# Substitutions in a nanobody designed against a Variovorax CdiI domain

A tyrosine on a β-strand marks this site on the CdiI immunity protein domain-containing protein from an unclassified Variovorax. The site also includes a helix bearing both aliphatic and polar side chains. All structures and binding effects described here are inferred by computation, not observed.

Target sequence: MTELRYLDFDYSEDTEGHGTFDAMASTTPEKTHEVLAEIEQVLAWAQATFPDGRGALDDCATWDYDLQQTRETPRFDTVTFSLVGTEDFCTALRERFALD

Starting nanobody: QVQLQESGGGLVQAGGSLRLSCAASGRTSSIDTMGWFRQAPGKEREFVAAIPWNLIGTYDADSVKGRFAISRDNAKNTVYLQMNSLKPEDTAVYYCAAFLLFYLEPYPSNVDYWGQGTQVTVSS

The predicted pose of the binder on its target:
Amino acid sequence: MTELRYLDFDYSEDTEGHGTFDAMASTTPEKTHEVLAEIEQVLAWAQATFPDGRGALDDCATWDYDLQQTRETPRFDTVTFSLVGTEDFCTALRERFALD
Amino acid sequence: QVQLQESGGGLVQAGGSLRLSCAASGRTSSIDTMGWFRQAPGKEREFVAAIPWNLIGTYDADSVKGRFAISRDNAKNTVYLQMNSLKPEDTAVYYCAAFLLFYLEPYPSNVDYWGQGTQVTVSS
């Protein structure tokens, strides 16, 4: 059980019970590595827990992610991280990382 | 299923340059990062460079830093390795690699798909 230091997710779900966790971190370039390391920890858990489940939920997968980084200014990056998953994935994620 | 096809290898004199290409086909939308590894005779496969699709920056091995540059063309699902100031120690088979997940440090054990390899030979 590991609490997250940088990621703060906003949650939404559709009528099929598929959930999306969205996080945005605004960092200096020096801090970006720490944010990405936390993201790697979450992805490593997801892959270990649902090893064949990654892909489009419309293709019957269990979970997927999107990770992007934008340099807003020379001193300021935005990292966006989204996880989408089935009800089972979302329940497991909340329990593993003590969300809410 | 992802297929990787390398090209651009060959024989070059020390101090020279080569540009390697790797085109990805198949289910390429699942690729997070592409990169290059190399294997010299009698040695283990070692990391050369990697480029994530959606992050800023690239990763290089210390042994090639400042001499090699990785780049990408997302429209063609292709990565390039520009190799400058080549040394005889750079002689190896160069393998294109694709990763389906994000990793801070890409190791050979994390590679999901390998290319067939292209020979680079640097003569003195």

Numbering is sequential along each chain, not by an antibody scheme. Initially, the binder's CDR2 lies along target strand residues Leu67 to Arg71, while its CDR3 places Phe102 between strand and helix and Leu104 against the helix.

## Round 1

Given serine 30 to arginine, isoleucine 56 to valine and leucine 100 to glutamate, binding is expected to diminish. In CDR2, the shorter Val56 keeps target Gln69 but loses Thr70 and Arg71. This may outweigh a new salt bridge from binder Asp32 to target Arg54. The starting design stays.

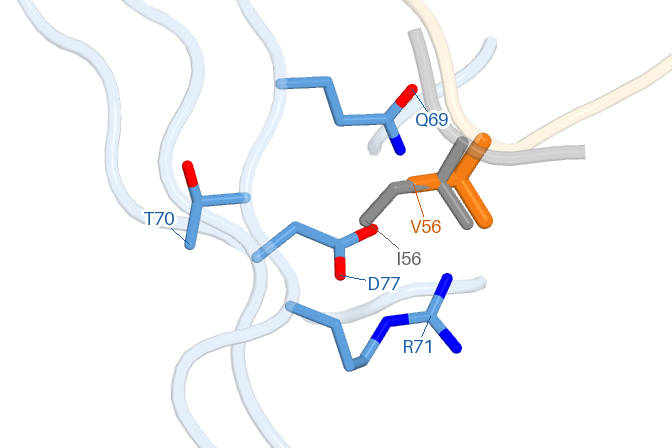
Isoleucine 56 to valine, with the old side chain gray, the new one orange and target Gln69, Thr70 and Arg71 blue. Dashes in these pictures mark polar contacts in a single prediction; the discussion ignores those that don't recur across predictions.

## Round 2

For leucine 55 to lysine, isoleucine 56 to valine and leucine 104 to isoleucine, the predicted direction of binding is sharply downward. No reliable pose emerges. Both original leucines rest on target Leu36, so added charge or altered branching may disturb that hydrophobic patch.

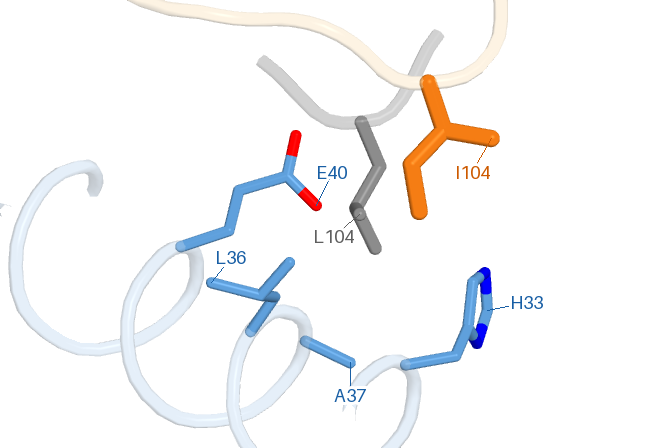
Leucine 104 to isoleucine, overlaid on the earlier pose beside target His33, Leu36, Ala37 and Glu40.

## Round 3

The variant with serine 30 to arginine and glycine 57 to isoleucine is predicted to bind about as well as the best design so far. Ile57 adds packing on target Leu36 and a backbone hydrogen bond to Gln69, while Arg30 in CDR1 approaches the like-charged target Arg54. These effects may cancel, and neither substitution is kept.

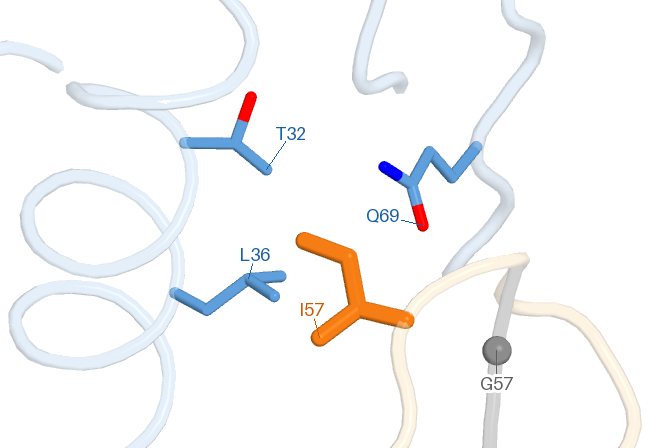
Glycine 57 to isoleucine, with target Thr32, Leu36 and Gln69.

## Round 4

With isoleucine 56 to aspartate and phenylalanine 102 to aspartate, modelled binding worsens greatly. The binder can no longer be placed with confidence. Its Phe102 ordinarily sits among target Leu36, Glu40, Leu43 and Leu67, where a carboxylate would probably be both poorly solvated and repelled.

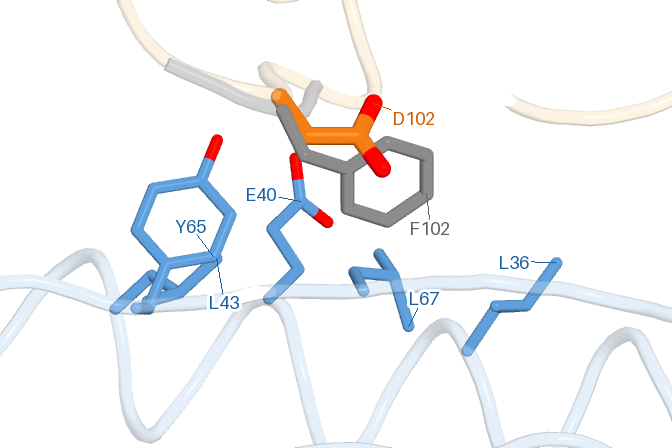
Phenylalanine 102 to aspartate, overlaid on the earlier pose among target Leu36, Glu40, Leu43 and Leu67.

## Round 5

Given isoleucine 56 to serine and leucine 104 to asparagine, much weaker binding is expected. The pose is uncertain, but small polar residues plausibly cannot replace the aliphatic packing on the target's strand and helix.

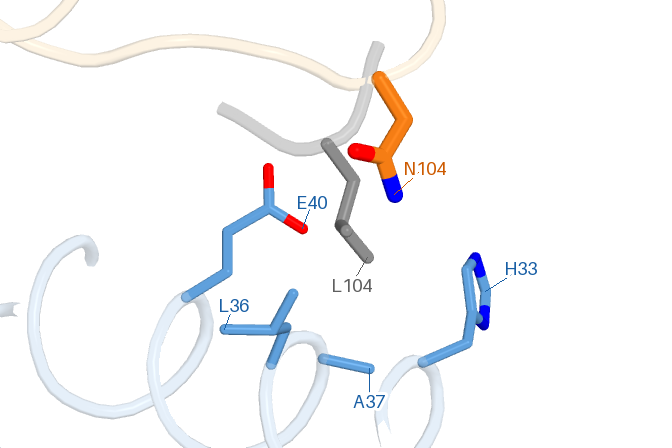
Leucine 104 to asparagine, overlaid on the earlier pose near target His33, Leu36, Ala37 and Glu40.

## Round 6

For serine 30 to arginine and asparagine 54 to lysine, predicted binding moves upward. Binder Lys54 preserves the asparagine's packing on target Gln68 and backbone pairing with Gln69, and adds a salt bridge to Asp66. Binder Arg30, although near target Arg54, meets target Gly55 and forms a salt bridge with Asp64. Pairing with these acids likely explains the gain, and both substitutions are carried forward.

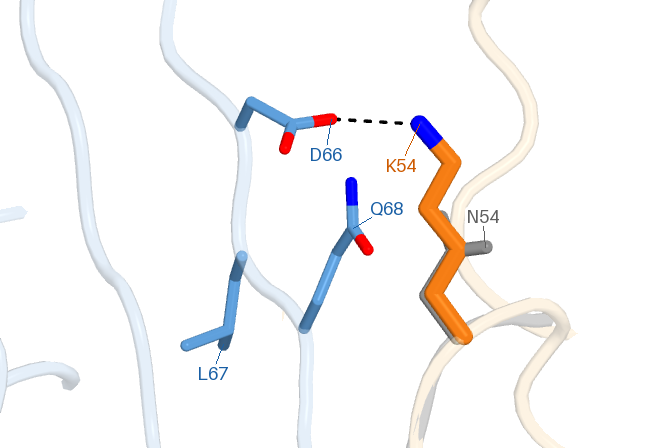
Asparagine 54 to lysine, with target Asp66, Leu67 and Gln68.

## Round 7

The variant with arginine 30 to serine and leucine 104 to asparagine is a far weaker predicted binder than the best design so far. It has no dependable pose. The substitutions remove the partner of target Asp64 and the leucine covering the helix, and either may contribute.

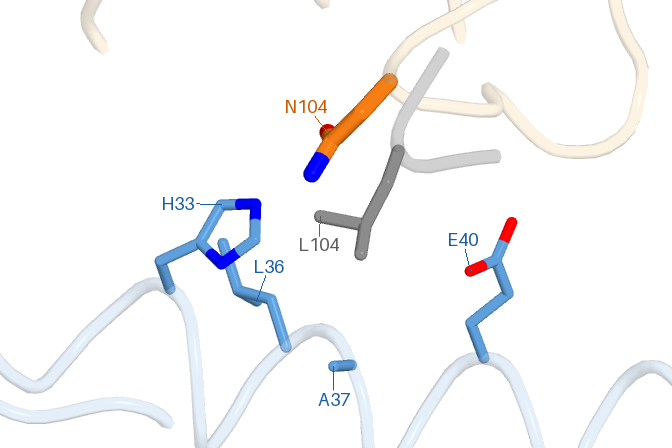
Leucine 104 to asparagine, superposed on the earlier pose by target His33, Leu36, Ala37 and Glu40.

## Round 8

With isoleucine 56 to threonine and leucine 104 to methionine, computed binding worsens. Thr56 gains a hydrogen bond to target Gln69 but gives up Thr70 and Arg71. Met104 no longer packs against target Glu40, nor binder Lys54 against target Gln68. The added bond apparently cannot repay the lost packing.

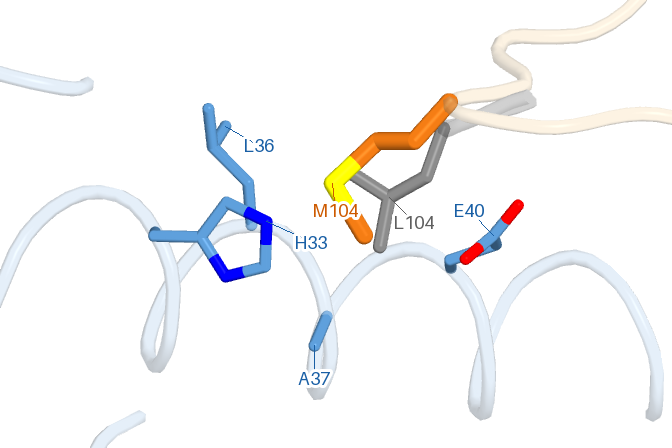
Leucine 104 to methionine, with target His33, Leu36, Ala37 and Glu40.

## Round 9

Given leucine 55 to tyrosine and tyrosine 103 to arginine, binding is expected to diminish. Position 103 only grazes target Glu40 either way. Tyr55 keeps target Leu67 but loses Gln68 and Gln69, and binder Lys54 and Ile56 lose their backbone bonds to Gln69, suggesting that the ring displaces CDR2.

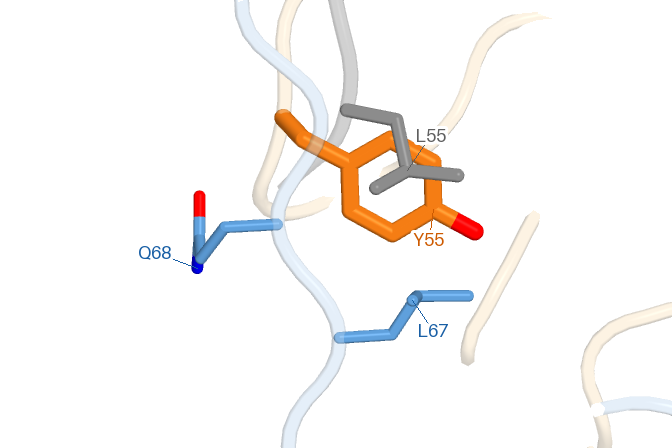
Leucine 55 to tyrosine near target Leu67 and Gln68, with the old binder overlaid on the new pose.

## Round 10

For phenylalanine 102 to isoleucine and leucine 104 to valine, predicted binding moves steeply downward. Both positions keep their backbone hydrogen bonds but lose all packing on the target helix, leaving Ile102 against target Tyr65 and Leu67. These smaller, β-branched side chains seem to lack the necessary reach.

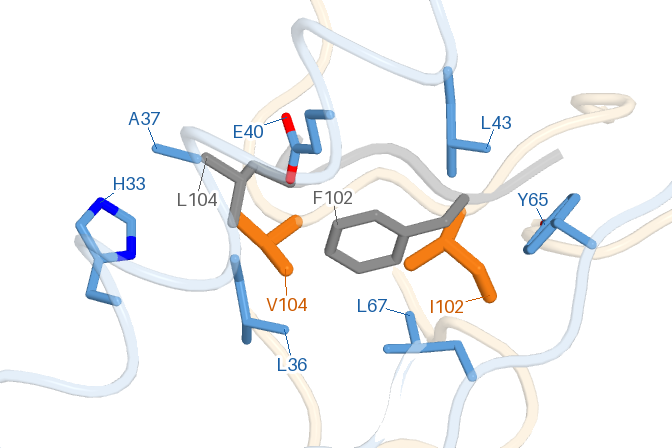
Phenylalanine 102 to isoleucine and leucine 104 to valine, with target Leu36, Glu40, Tyr65 and Leu67.

## Round 11

The variant with leucine 55 to tyrosine and leucine 100 to glutamine is modelled as a much weaker binder than the best design so far. Gln100 preserves the backbone bond to target Arg54. Binder Lys54 again loses target Gln68 and Gln69, consistent with tyrosine being too bulky next to it.

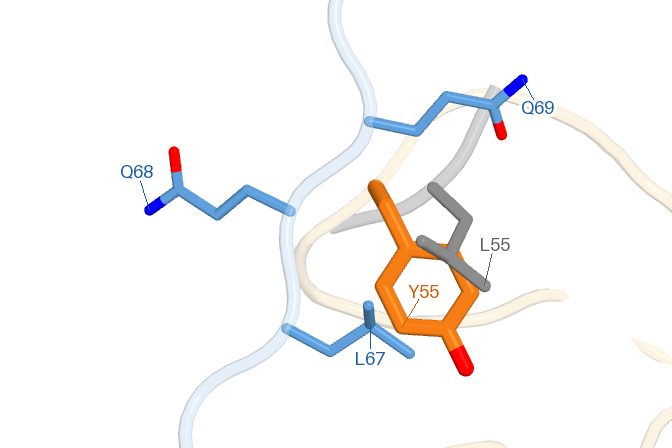
Leucine 55 to tyrosine, with target Leu67, Gln68 and Gln69.

## Round 12

With leucine 55 to valine and leucine 104 to asparagine, predicted binding worsens greatly. No trustworthy pose is found, as in the earlier Asn104 variants. This suggests that an amide suits the target helix poorly, although each case includes another substitution.

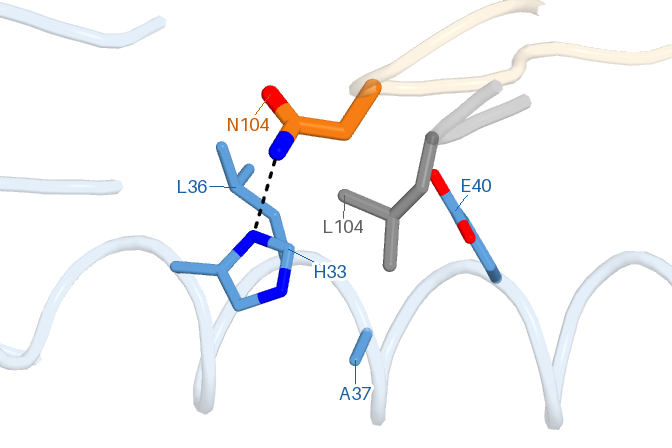
Leucine 104 to asparagine, with target His33, Leu36, Ala37 and Glu40.

## Round 13

Given arginine 30 to serine, lysine 54 to asparagine and asparagine 110 to glutamine, weaker binding is expected. Position 110 makes no lasting contact in either form, so the lost salt bridges to target Asp64 and Asp66 are the likely cause.

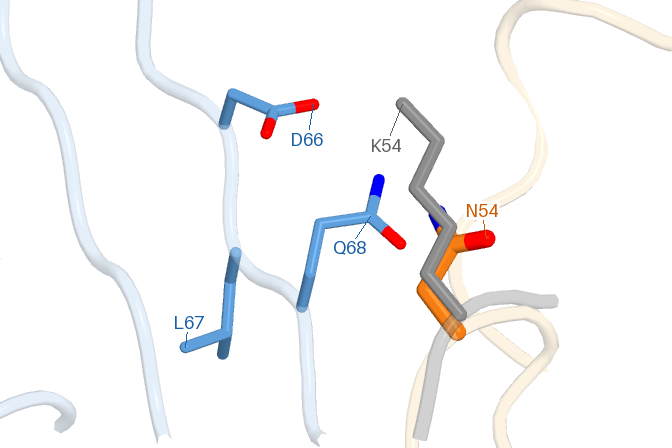
Lysine 54 to asparagine, with target Asp66, Leu67 and Gln68.

## Round 14

For leucine 100 to valine and phenylalanine 102 to methionine, the computed direction of binding is downward. Val100 retains the backbone bond to target Arg54. Met102 trades target Leu43 for Ile39, and binder Leu55 loses target Gln68 and Gln69. A flexible chain may fill this space less well than a ring.

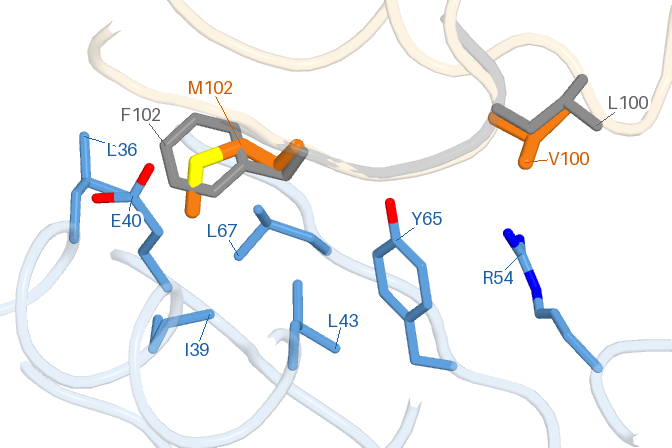
Phenylalanine 102 to methionine and leucine 100 to valine, with target Leu36, Ile39, Leu43 and Arg54.

## Round 15

The variant with glycine 57 to valine, leucine 100 to glutamate and proline 106 to phenylalanine is a stronger predicted binder than the best design so far. Unlike glycine, Val57 rests on target Leu36 and makes a backbone hydrogen bond to Gln69. Glu100 keeps the backbone bond to target Arg54, and binder Phe106 makes no steady contact. Valine offers the visible gain, but similar contacts accompany no net benefit in round 3, so credit remains uncertain. All three substitutions are carried forward.

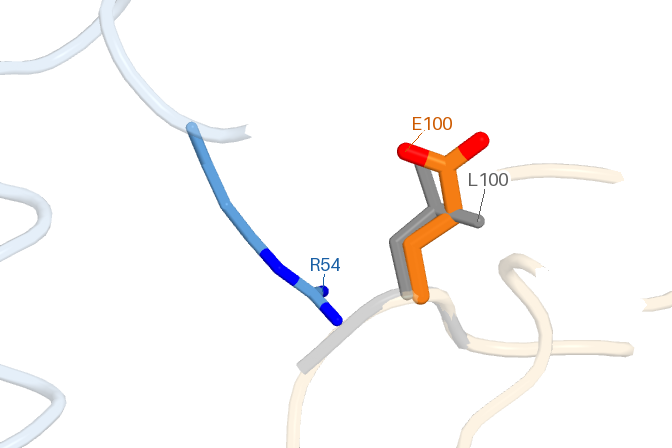
Leucine 100 to glutamate, with target Arg54.

## Round 16

With leucine 55 to threonine, isoleucine 56 to aspartate and glutamate 100 to tyrosine, modelled binding worsens sharply. Tyr100 adds a backbone bond to target Tyr65, but CDR2 loses much of its packing and its backbone bonds to target Gln69. The aliphatic pair probably helps hold this loop against the strand.

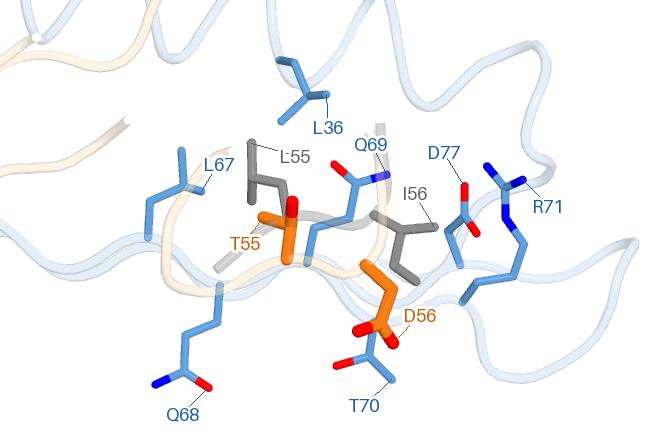
Leucine 55 to threonine and isoleucine 56 to aspartate, with target Leu36 and Leu67 to Arg71.

## Round 17

Given lysine 54 to asparagine, isoleucine 56 to asparagine and valine 57 to tyrosine, binding is expected to diminish. Tyr57 reaches target Thr32 and hydrogen-bonds to Asp77, but lacks valine's backbone bond to Gln69. The salt bridge to target Asp66 also disappears, as does packing on Thr70, Arg71 and Tyr65. These losses appear to dominate.

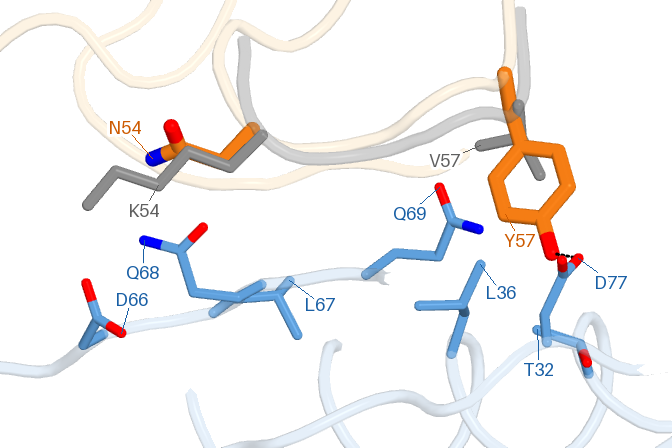
Valine 57 to tyrosine and lysine 54 to asparagine, with target Thr32, Leu36, Asp66 and Asp77.

## The resulting design and what the target favors

The best design overall comes from round 15 and is predicted to bind far better than the start, with a confidently modelled interface. It carries Arg30, Lys54, Val57, Glu100 and Phe106.

Final sequence: QVQLQESGGGLVQAGGSLRLSCAASGRTSRIDTMGWFRQAPGKEREFVAAIPWKLIVTYDADSVKGRFAISRDNAKNTVYLQMNSLKPEDTAVYYCAAFELFYLEFYPSNVDYWGQGTQVTVSS

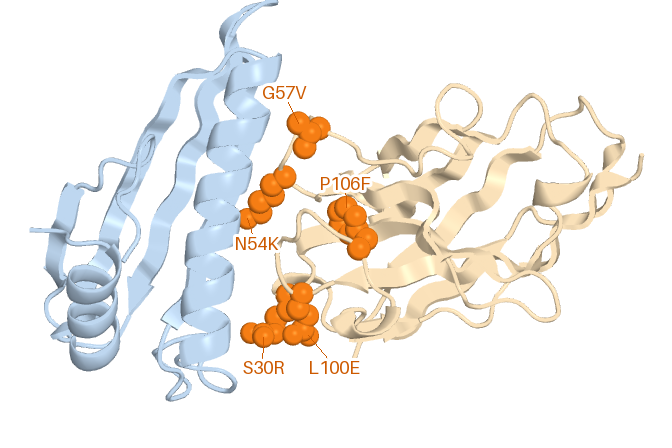
The final complex, with the target pale blue, the binder pale orange and side chains that differ from the start as orange spheres.

The predictions favor a hydrophobic core: in CDR3, an aromatic Phe102 between the target's helix and strand, Leu104 on the helix, and Leu101 beside target Tyr65. In CDR2 they favor aliphatic Leu55, Ile56 and Val57, with the loop's backbone bonded to target Gln69. Lys54 complements target Asp66, whereas the case for binder Arg30 is less clear, since it is not among the final contacts. Binder position 100 bonds through its backbone and shows no clear side-chain preference.

Because substitutions are always combined, these preferences are inferences. The predictions disfavor polar or charged residues at binder positions 55, 56, 102 and 104, tyrosine at 55, and even conservative replacements that shorten or reshape these four side chains.